# Tuning a nanobody against a Chloroflexota growth inhibitor

The target is a growth inhibitor from unclassified Chloroflexota, possibly one domain of it.

Target sequence: MIGFNRGDVILINFVFSDESGIKLRPAIVVSSDDYHQGRNESVILAVTSRIDRLLIGDHVMADWKEAGLLYPSVATGIIRTINQDMIDRKLGTISSADMRAIDSNLHIMLNLS

Starting nanobody, numbered sequentially rather than by an antibody scheme: QVQLVESGGGLVQAGDSLRLSCAASGRTFDISIMAWFRQAPGKEREFVAAITWRGGRTYYADSVRGRFTISKDNAKNTVNLRMNSLKSEDTAIYYCAALSVEGYGYDSSSNGGLYWGQGTQVTVSS

This is the structural model for those sequences.
Amino acid sequence: MIGFNRGDVILINFVFSDESGIKLRPAIVVSSDDYHQGRNESVILAVTSRIDRLLIGDHVMADWKEAGLLYPSVATGIIRTINQDMIDRKLGTISSADMRAIDSNLHIMLNLS
Amino acid sequence: QVQLVESGGGLVQAGDSLRLSCAASGRTFDISIMAWFRQAPGKEREFVAAITWRGGRTYYADSVRGRFTISKDNAKNTVNLRMNSLKSEDTAIYYCAALSVEGYGYDSSSNGGLYWGQGTQVTVSS
């Protein structure tokens, strides 16, 4: 079965050793569907509701509500590789406009264009 | 809107085994992670073990790895902690915790995603 696709907005389970111990965080899948063939990893951008500290690679999402997020959100330039076993569920799908902005930011932050 | 009730605590001797159980009720469909924490007298609460509700991925604190096993029964909405080779250092109140997806929202109330049981005492005598 195909699991998650590029553009999916997902919730990720994190487990830490301190008293905050367990956390649930939104993210956007940016790895391609071809990347997912034959492996159990996905590459994601972390999502935050902190709109007051924007850095290079951050995109304030225009269509966060339609994507299934609860609050105005920033697709950050913080890239992580995660195991798909960490994904709790899909919340929705990022809009075409927000994905184009994210694609532009990926080119900039990774110096690809 | 998740309620957690622990059971299975008690007094045992070092080397013994004990099984803790935690039953969840309420909005259990929204549970993402179930976990056990513990707090010994005079110490801060510390993480023991966790299991993701979908997928069953397990996590353990280094101090219990190899001795404790966390497991779940989704049909009964329960999580269990099998504790083998108990040591006096394992003496603590053990708390069940659940993280609900409703709490992903960053600004949830005191009950907005992380729920705790009342705890069950485990005492390991040497």

Every structure here, and every gain, loss or tie, is a computed estimate rather than a measurement.

## Step 1: Leu99Ala

What happens when Leu99, in the binder's CDR3, shrinks to alanine?

Result: The design ranks about the same, so the starting sequence remains the incumbent, the best design so far. Leucine rests against target Ile22, Lys23 and Leu24, while alanine reaches only Leu24. Binder Val101 also leaves Leu24. The contacts do not explain why these losses are tolerated.

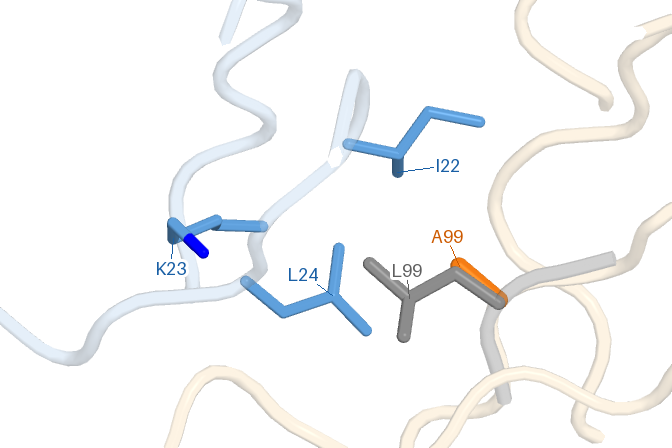
Leu99Ala beside target Ile22, Lys23 and Leu24, with the old side chain gray, the new one orange and target residues blue. Here and below, any dashes link polar atoms that lie close in one sampled model; the text follows the consensus of the predictions, so the two can differ.

## Step 2: Gly105Ala

How does CDR3 respond to a methyl group at Gly105?

Result: The modelled interface is essentially unchanged, and glycine stays. It has no consistent contact here, and alanine merely brushes target Leu24, Arg25 and Pro26, probably burying too little surface to matter.

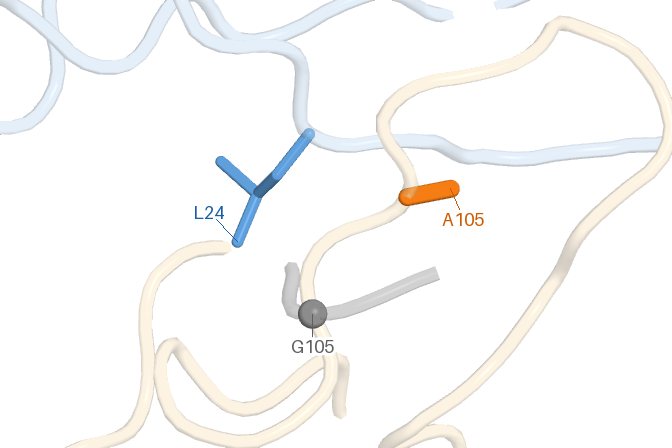
Gly105Ala near target Leu24, with the old binder overlaid on the new pose.

## Step 3: Arg54Glu

What does reversing the charge at CDR2 position 54 do?

Result: The design ranks far worse and is dropped. Arg54 lies against target Asp88 and forms a salt bridge with it, despite the like charge of target Arg89 nearby. The glutamate variant has no reliable pose, plausibly because attraction to Asp88 becomes repulsion.

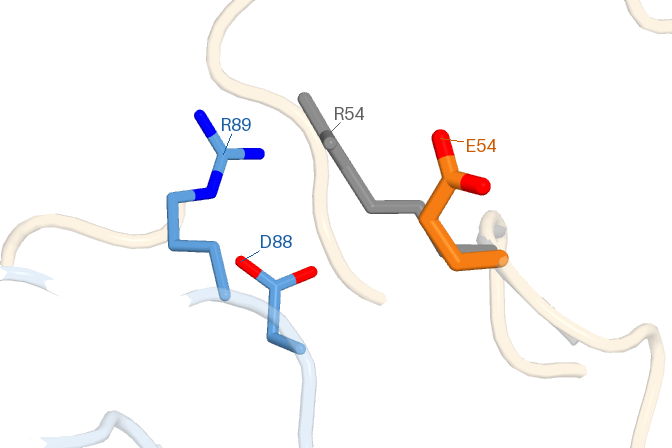
Arg54Glu near target Asp88 and Arg89, with the variant overlaid on the earlier design's pose.

## Step 4: Gly55Arg

What if the neighbouring Gly55 becomes arginine?

Result: This mutation is expected to enhance affinity, and it gives the new incumbent. Glycine makes no lasting contact, whereas arginine reaches Asp85, in a target helix. A long, positive side chain probably suits this acidic patch.

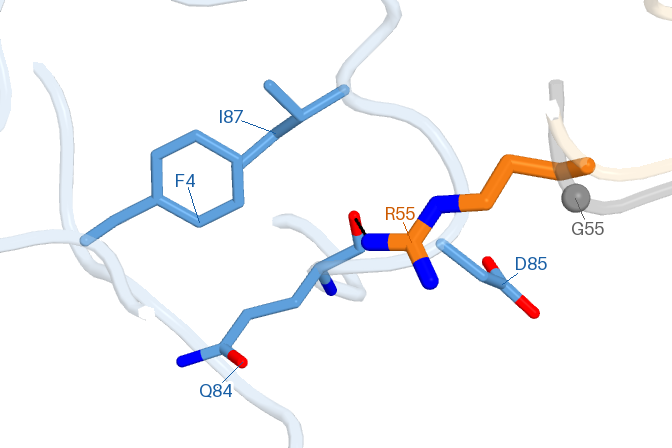
Gly55Arg with target Phe4, Gln84, Asp85 and Ile87.

## Step 5: Arg55Leu

How does leucine compare with arginine at that position?

Result: The modelled interface deteriorates, so Arg55 stays. Both residues sit against target Asp85, which suggests that arginine's charge or hydrogen-bonding ability matters beyond simple contact. Elsewhere, binder Gly105 loses a backbone hydrogen bond with target Leu24, and binder Glu44 approaches the like-charged target Glu19.

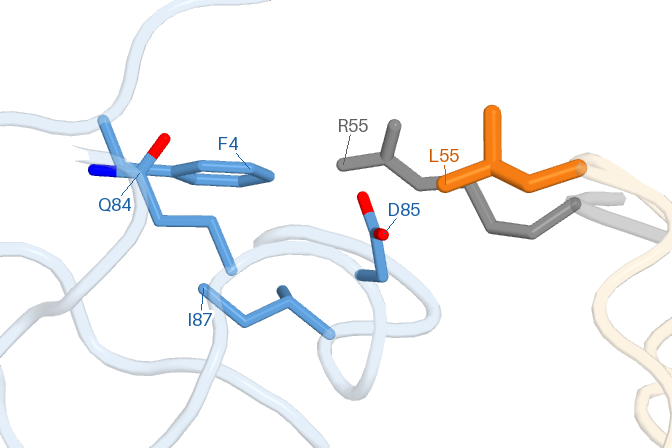
Arg55Leu with target Phe4, Gln84, Asp85 and Ile87.

## Step 6: Asp30Trp

What comes of placing tryptophan at Asp30 in CDR1?

Result: Affinity is expected to fall sharply, and the mutation is discarded. Aspartate only grazes target Arg89, and with tryptophan no dependable pose emerges. Losing a negative charge near arginine, or adding a bulky ring, could be responsible, but so faint a contact cannot settle it.

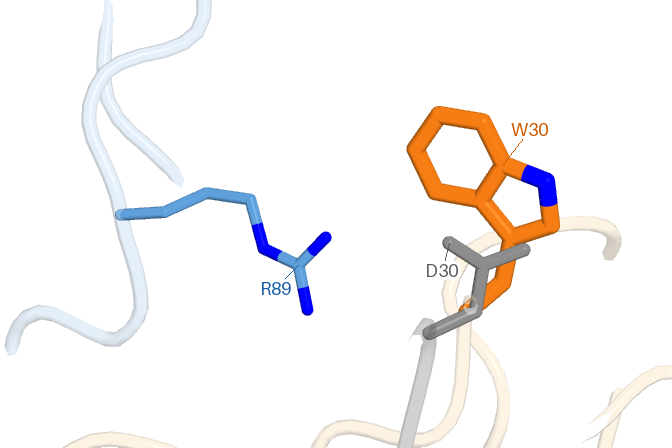
Asp30Trp near target Arg89.

## Step 7: Val101Met

How does the design fare with methionine replacing Val101 in CDR3?

Result: It ranks better and becomes the incumbent. Valine touches target Leu11, Leu24 and Arg89, but methionine keeps only Arg89. Meanwhile, binder Ser32 trades its hydrogen bond to target Asn13 for one to Arg89, and binder Ile33 gains target Val15 and Leu24. Although some packing is lost elsewhere, the flexible methionine may let CDR1 settle more snugly.

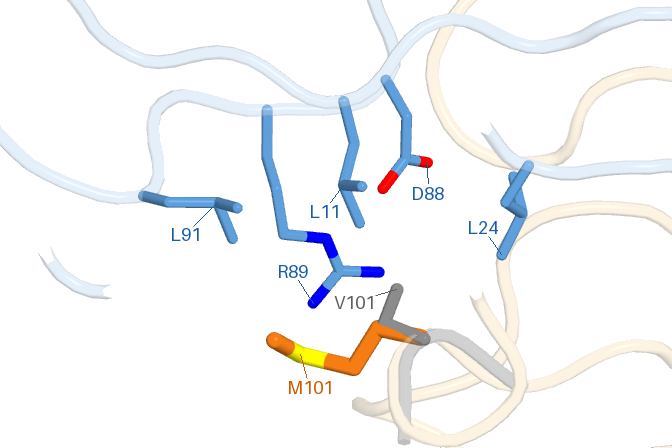
Val101Met with target Leu11, Leu24, Asp88, Arg89 and Leu91.

## Step 8: Tyr104Arg

What follows when arginine takes the place of Tyr104 in CDR3?

Result: The modelled interface deteriorates severely, and tyrosine is retained. Tyr104 nestles among target Leu11, Leu24, Pro26, Leu70 and Tyr71, and hydrogen-bonds to the Leu70 backbone. Arginine manages just a glancing contact with Tyr71. This largely hydrophobic site appears to favor an aromatic ring over a charged chain.

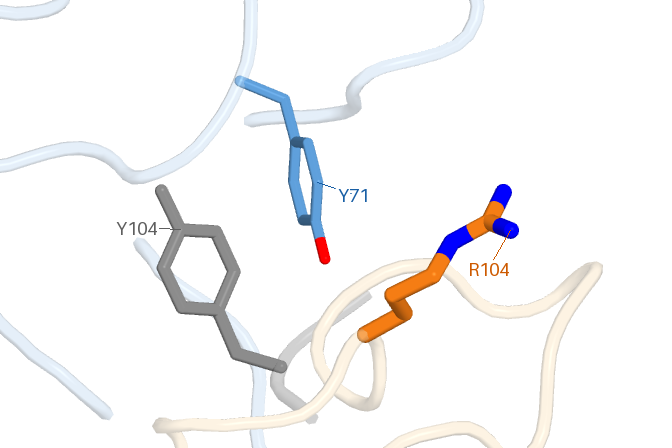
Tyr104Arg near target Tyr71, with the old binder overlaid on the new pose.

## Step 9: Tyr106Glu

And what if the nearby Tyr106 becomes glutamate?

Result: The modelled interface improves, making this the incumbent. Tyrosine lies against target Pro26, Val47, Thr48, Ser49 and Tyr71 and hydrogen-bonds to Ser73. Glutamate exchanges all that for a hydrogen bond to Thr48. The contacts alone do not account for the gain, though an acid may suit a polar loop that also carries target Arg50.

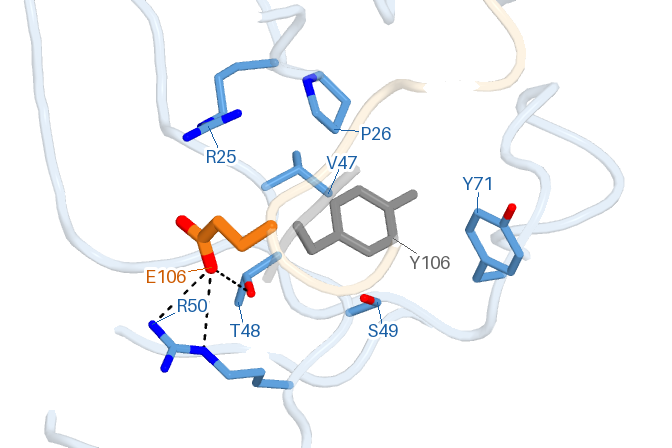
Tyr106Glu with target Arg25, Pro26, Val47, Thr48, Ser49, Arg50 and Tyr71.

## Step 10: Glu102Asp

What is the effect of shortening Glu102 in CDR3 by one carbon?

Result: The variant ranks far worse, so Glu102 remains. Both acids only skim target Leu70 and Tyr71, which explains little. However, backbone hydrogen bonds vanish between binder Asp30 and target Arg89 and between binder Gly105 and target Leu24. Aspartate may alter the loop's shape, with new contacts at target Ser49 and Tyr71 failing to compensate.

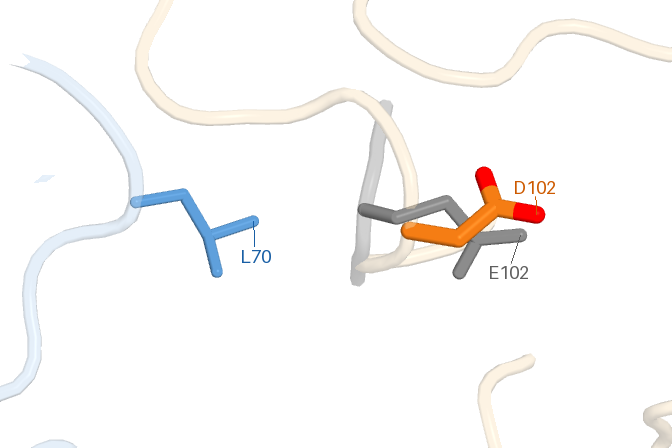
Glu102Asp near target Leu70.

## Step 11: Ile33Thr

How does threonine perform in place of Ile33 in CDR1?

Result: The mutation is expected to reduce affinity and is not kept. Isoleucine covers target Asn13, Val15, Ile22 and Leu24. Threonine holds on to Ile22 and hydrogen-bonds to Asn13, but gives up Val15 and Leu24, while binder Ser32 loses its bonds to target Asp88 and Arg89. Hydrophobic coverage seems more valuable here than the new polar contact.

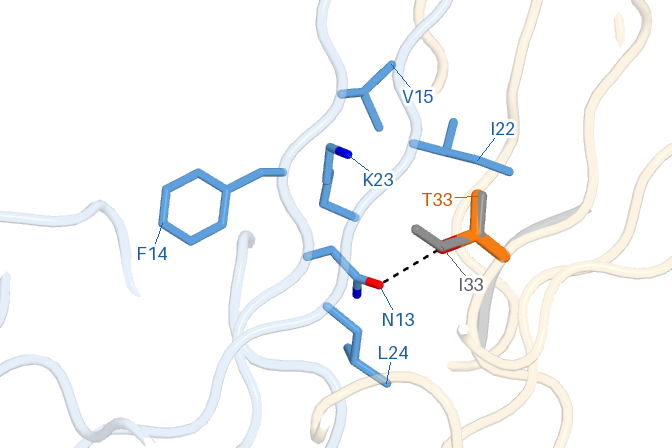
Ile33Thr with target Asn13, Phe14, Val15, Ile22, Lys23 and Leu24.

## Step 12: Leu99Ala

What does the mutation from step 1 do in the present incumbent?

Result: This time it ranks worse, and leucine stays. Alanine again keeps target Leu24 while losing Ile22 and Lys23. Now binder Asp30 and Ile31 also lose backbone hydrogen bonds to target Arg89, and binder Ala50 leaves target Val15. The intervening mutations may have produced a fit that depends more on Leu99, so a tie in one background need not hold in another.

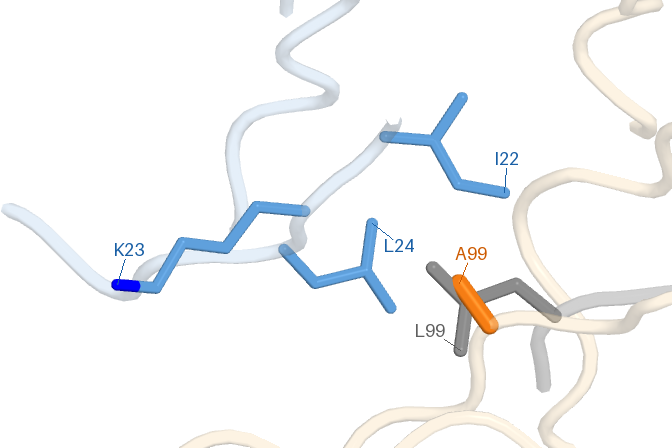
Leu99Ala with target Ile22, Lys23 and Leu24.

## Step 13: Asp107Ser

What changes when Asp107 in CDR3 becomes serine?

Result: Expected affinity stays about level, and the incumbent keeps aspartate. Asp107 hydrogen-bonds to target Ser49 and leans on Ser49 and Arg50, whereas serine has no persistent partner. These polar contacts may be worth little because water can replace them.

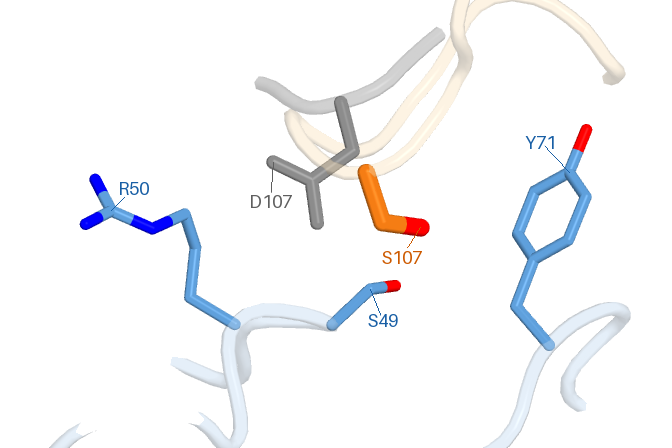
Asp107Ser with target Ser49, Arg50 and Tyr71.

## Step 14: Ser100Asp

How does a negative charge at Ser100 in CDR3 affect the design?

Result: The modelled interface deteriorates, so serine is kept. Either residue makes only marginal contact with target Leu24. Binder Asp30 gains a salt bridge to target Arg89, but binder Gly105 loses its backbone bond with Leu24, hinting at an indirect effect on the loop.

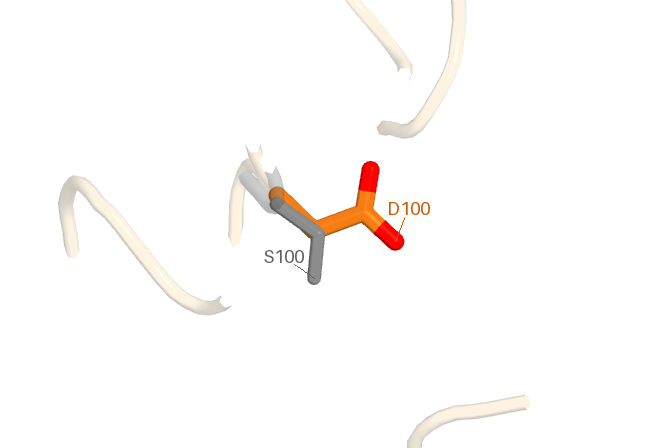
Ser100Asp, with no target residue close enough to be drawn.

## Step 15: Leu99Ser

What happens with serine at position 99?

Result: Affinity is expected to drop steeply, and Leu99 stays. Leucine's packing against target Ile22, Lys23 and Leu24 dwindles to faint contact with Ile22 and Leu24. The CDR1 backbone bonds to target Arg89 disappear, as in step 12, and binder Ala35 leaves Ile22. Serine probably costs more than alanine because it is polar as well as small.

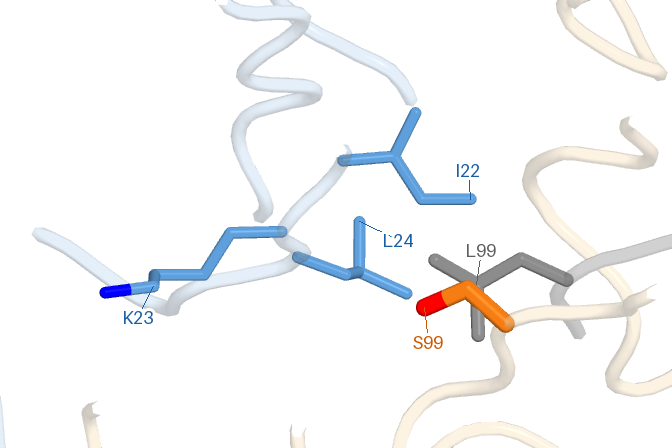
Leu99Ser with target Ile22, Lys23 and Leu24.

## Step 16: Arg57Gln

What if Arg57 in CDR2 becomes a neutral glutamine?

Result: The two designs rank about equally, and the incumbent stands. Arginine's salt bridge with target Asp85 gives way to a light touch. Binder Arg55 may supply enough positive charge in this region to cushion the loss.

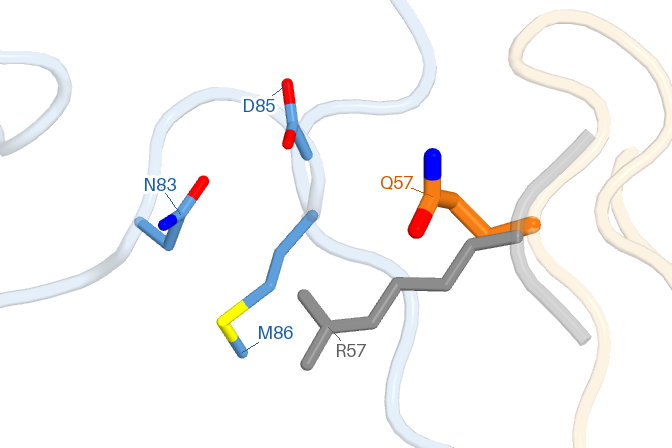
Arg57Gln with target Asn83, Asp85 and Met86.

## The final design

The best design overall carries Gly55Arg, Val101Met and Tyr106Glu. It ranks far better than the start, and its predicted interface is moderately confident.

Final sequence: QVQLVESGGGLVQAGDSLRLSCAASGRTFDISIMAWFRQAPGKEREFVAAITWRRGRTYYADSVRGRFTISKDNAKNTVNLRMNSLKSEDTAIYYCAALSMEGYGEDSSSNGGLYWGQGTQVTVSS

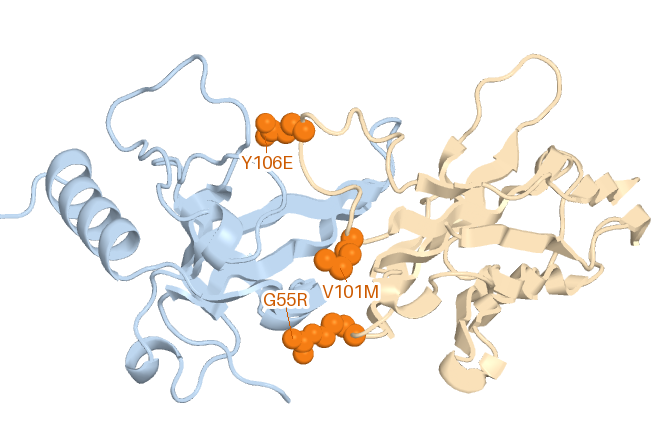
The final complex, with the target pale blue, the binder pale orange and side chains that differ from the start shown as orange spheres.

## What this target wants

The predictions favor hydrophobic cover for the target's strands. Binder Ile33 and Leu99 supply it around Ile22 and Leu24, while the aromatic Tyr104 sits among target Leu11, Leu24, Pro26 and Leu70. Framework Phe47 and CDR2 Ala50 and Tyr59 add packing on target Val15, though they go untested.

Near target Asp85 and Asp88, the models prefer arginine at binder positions 54 and 55, with Arg55 hydrogen-bonding to the target Ile87 backbone in the final design. They also favor methionine at 101 against target Arg89 and glutamate at 106 beside target Thr48. Binder Arg57 and Asp107 each appear replaceable despite their contacts.

The changes to avoid, by these predictions, are small or polar residues at binder positions 33 and 99, arginine at 104, glutamate at 54, leucine at 55, tryptophan at 30 and aspartate at 100 or 102. Several of these coincide with lost backbone hydrogen bonds, from CDR1 to target Arg89 or from binder Gly105 to target Leu24, so those bonds look worth preserving.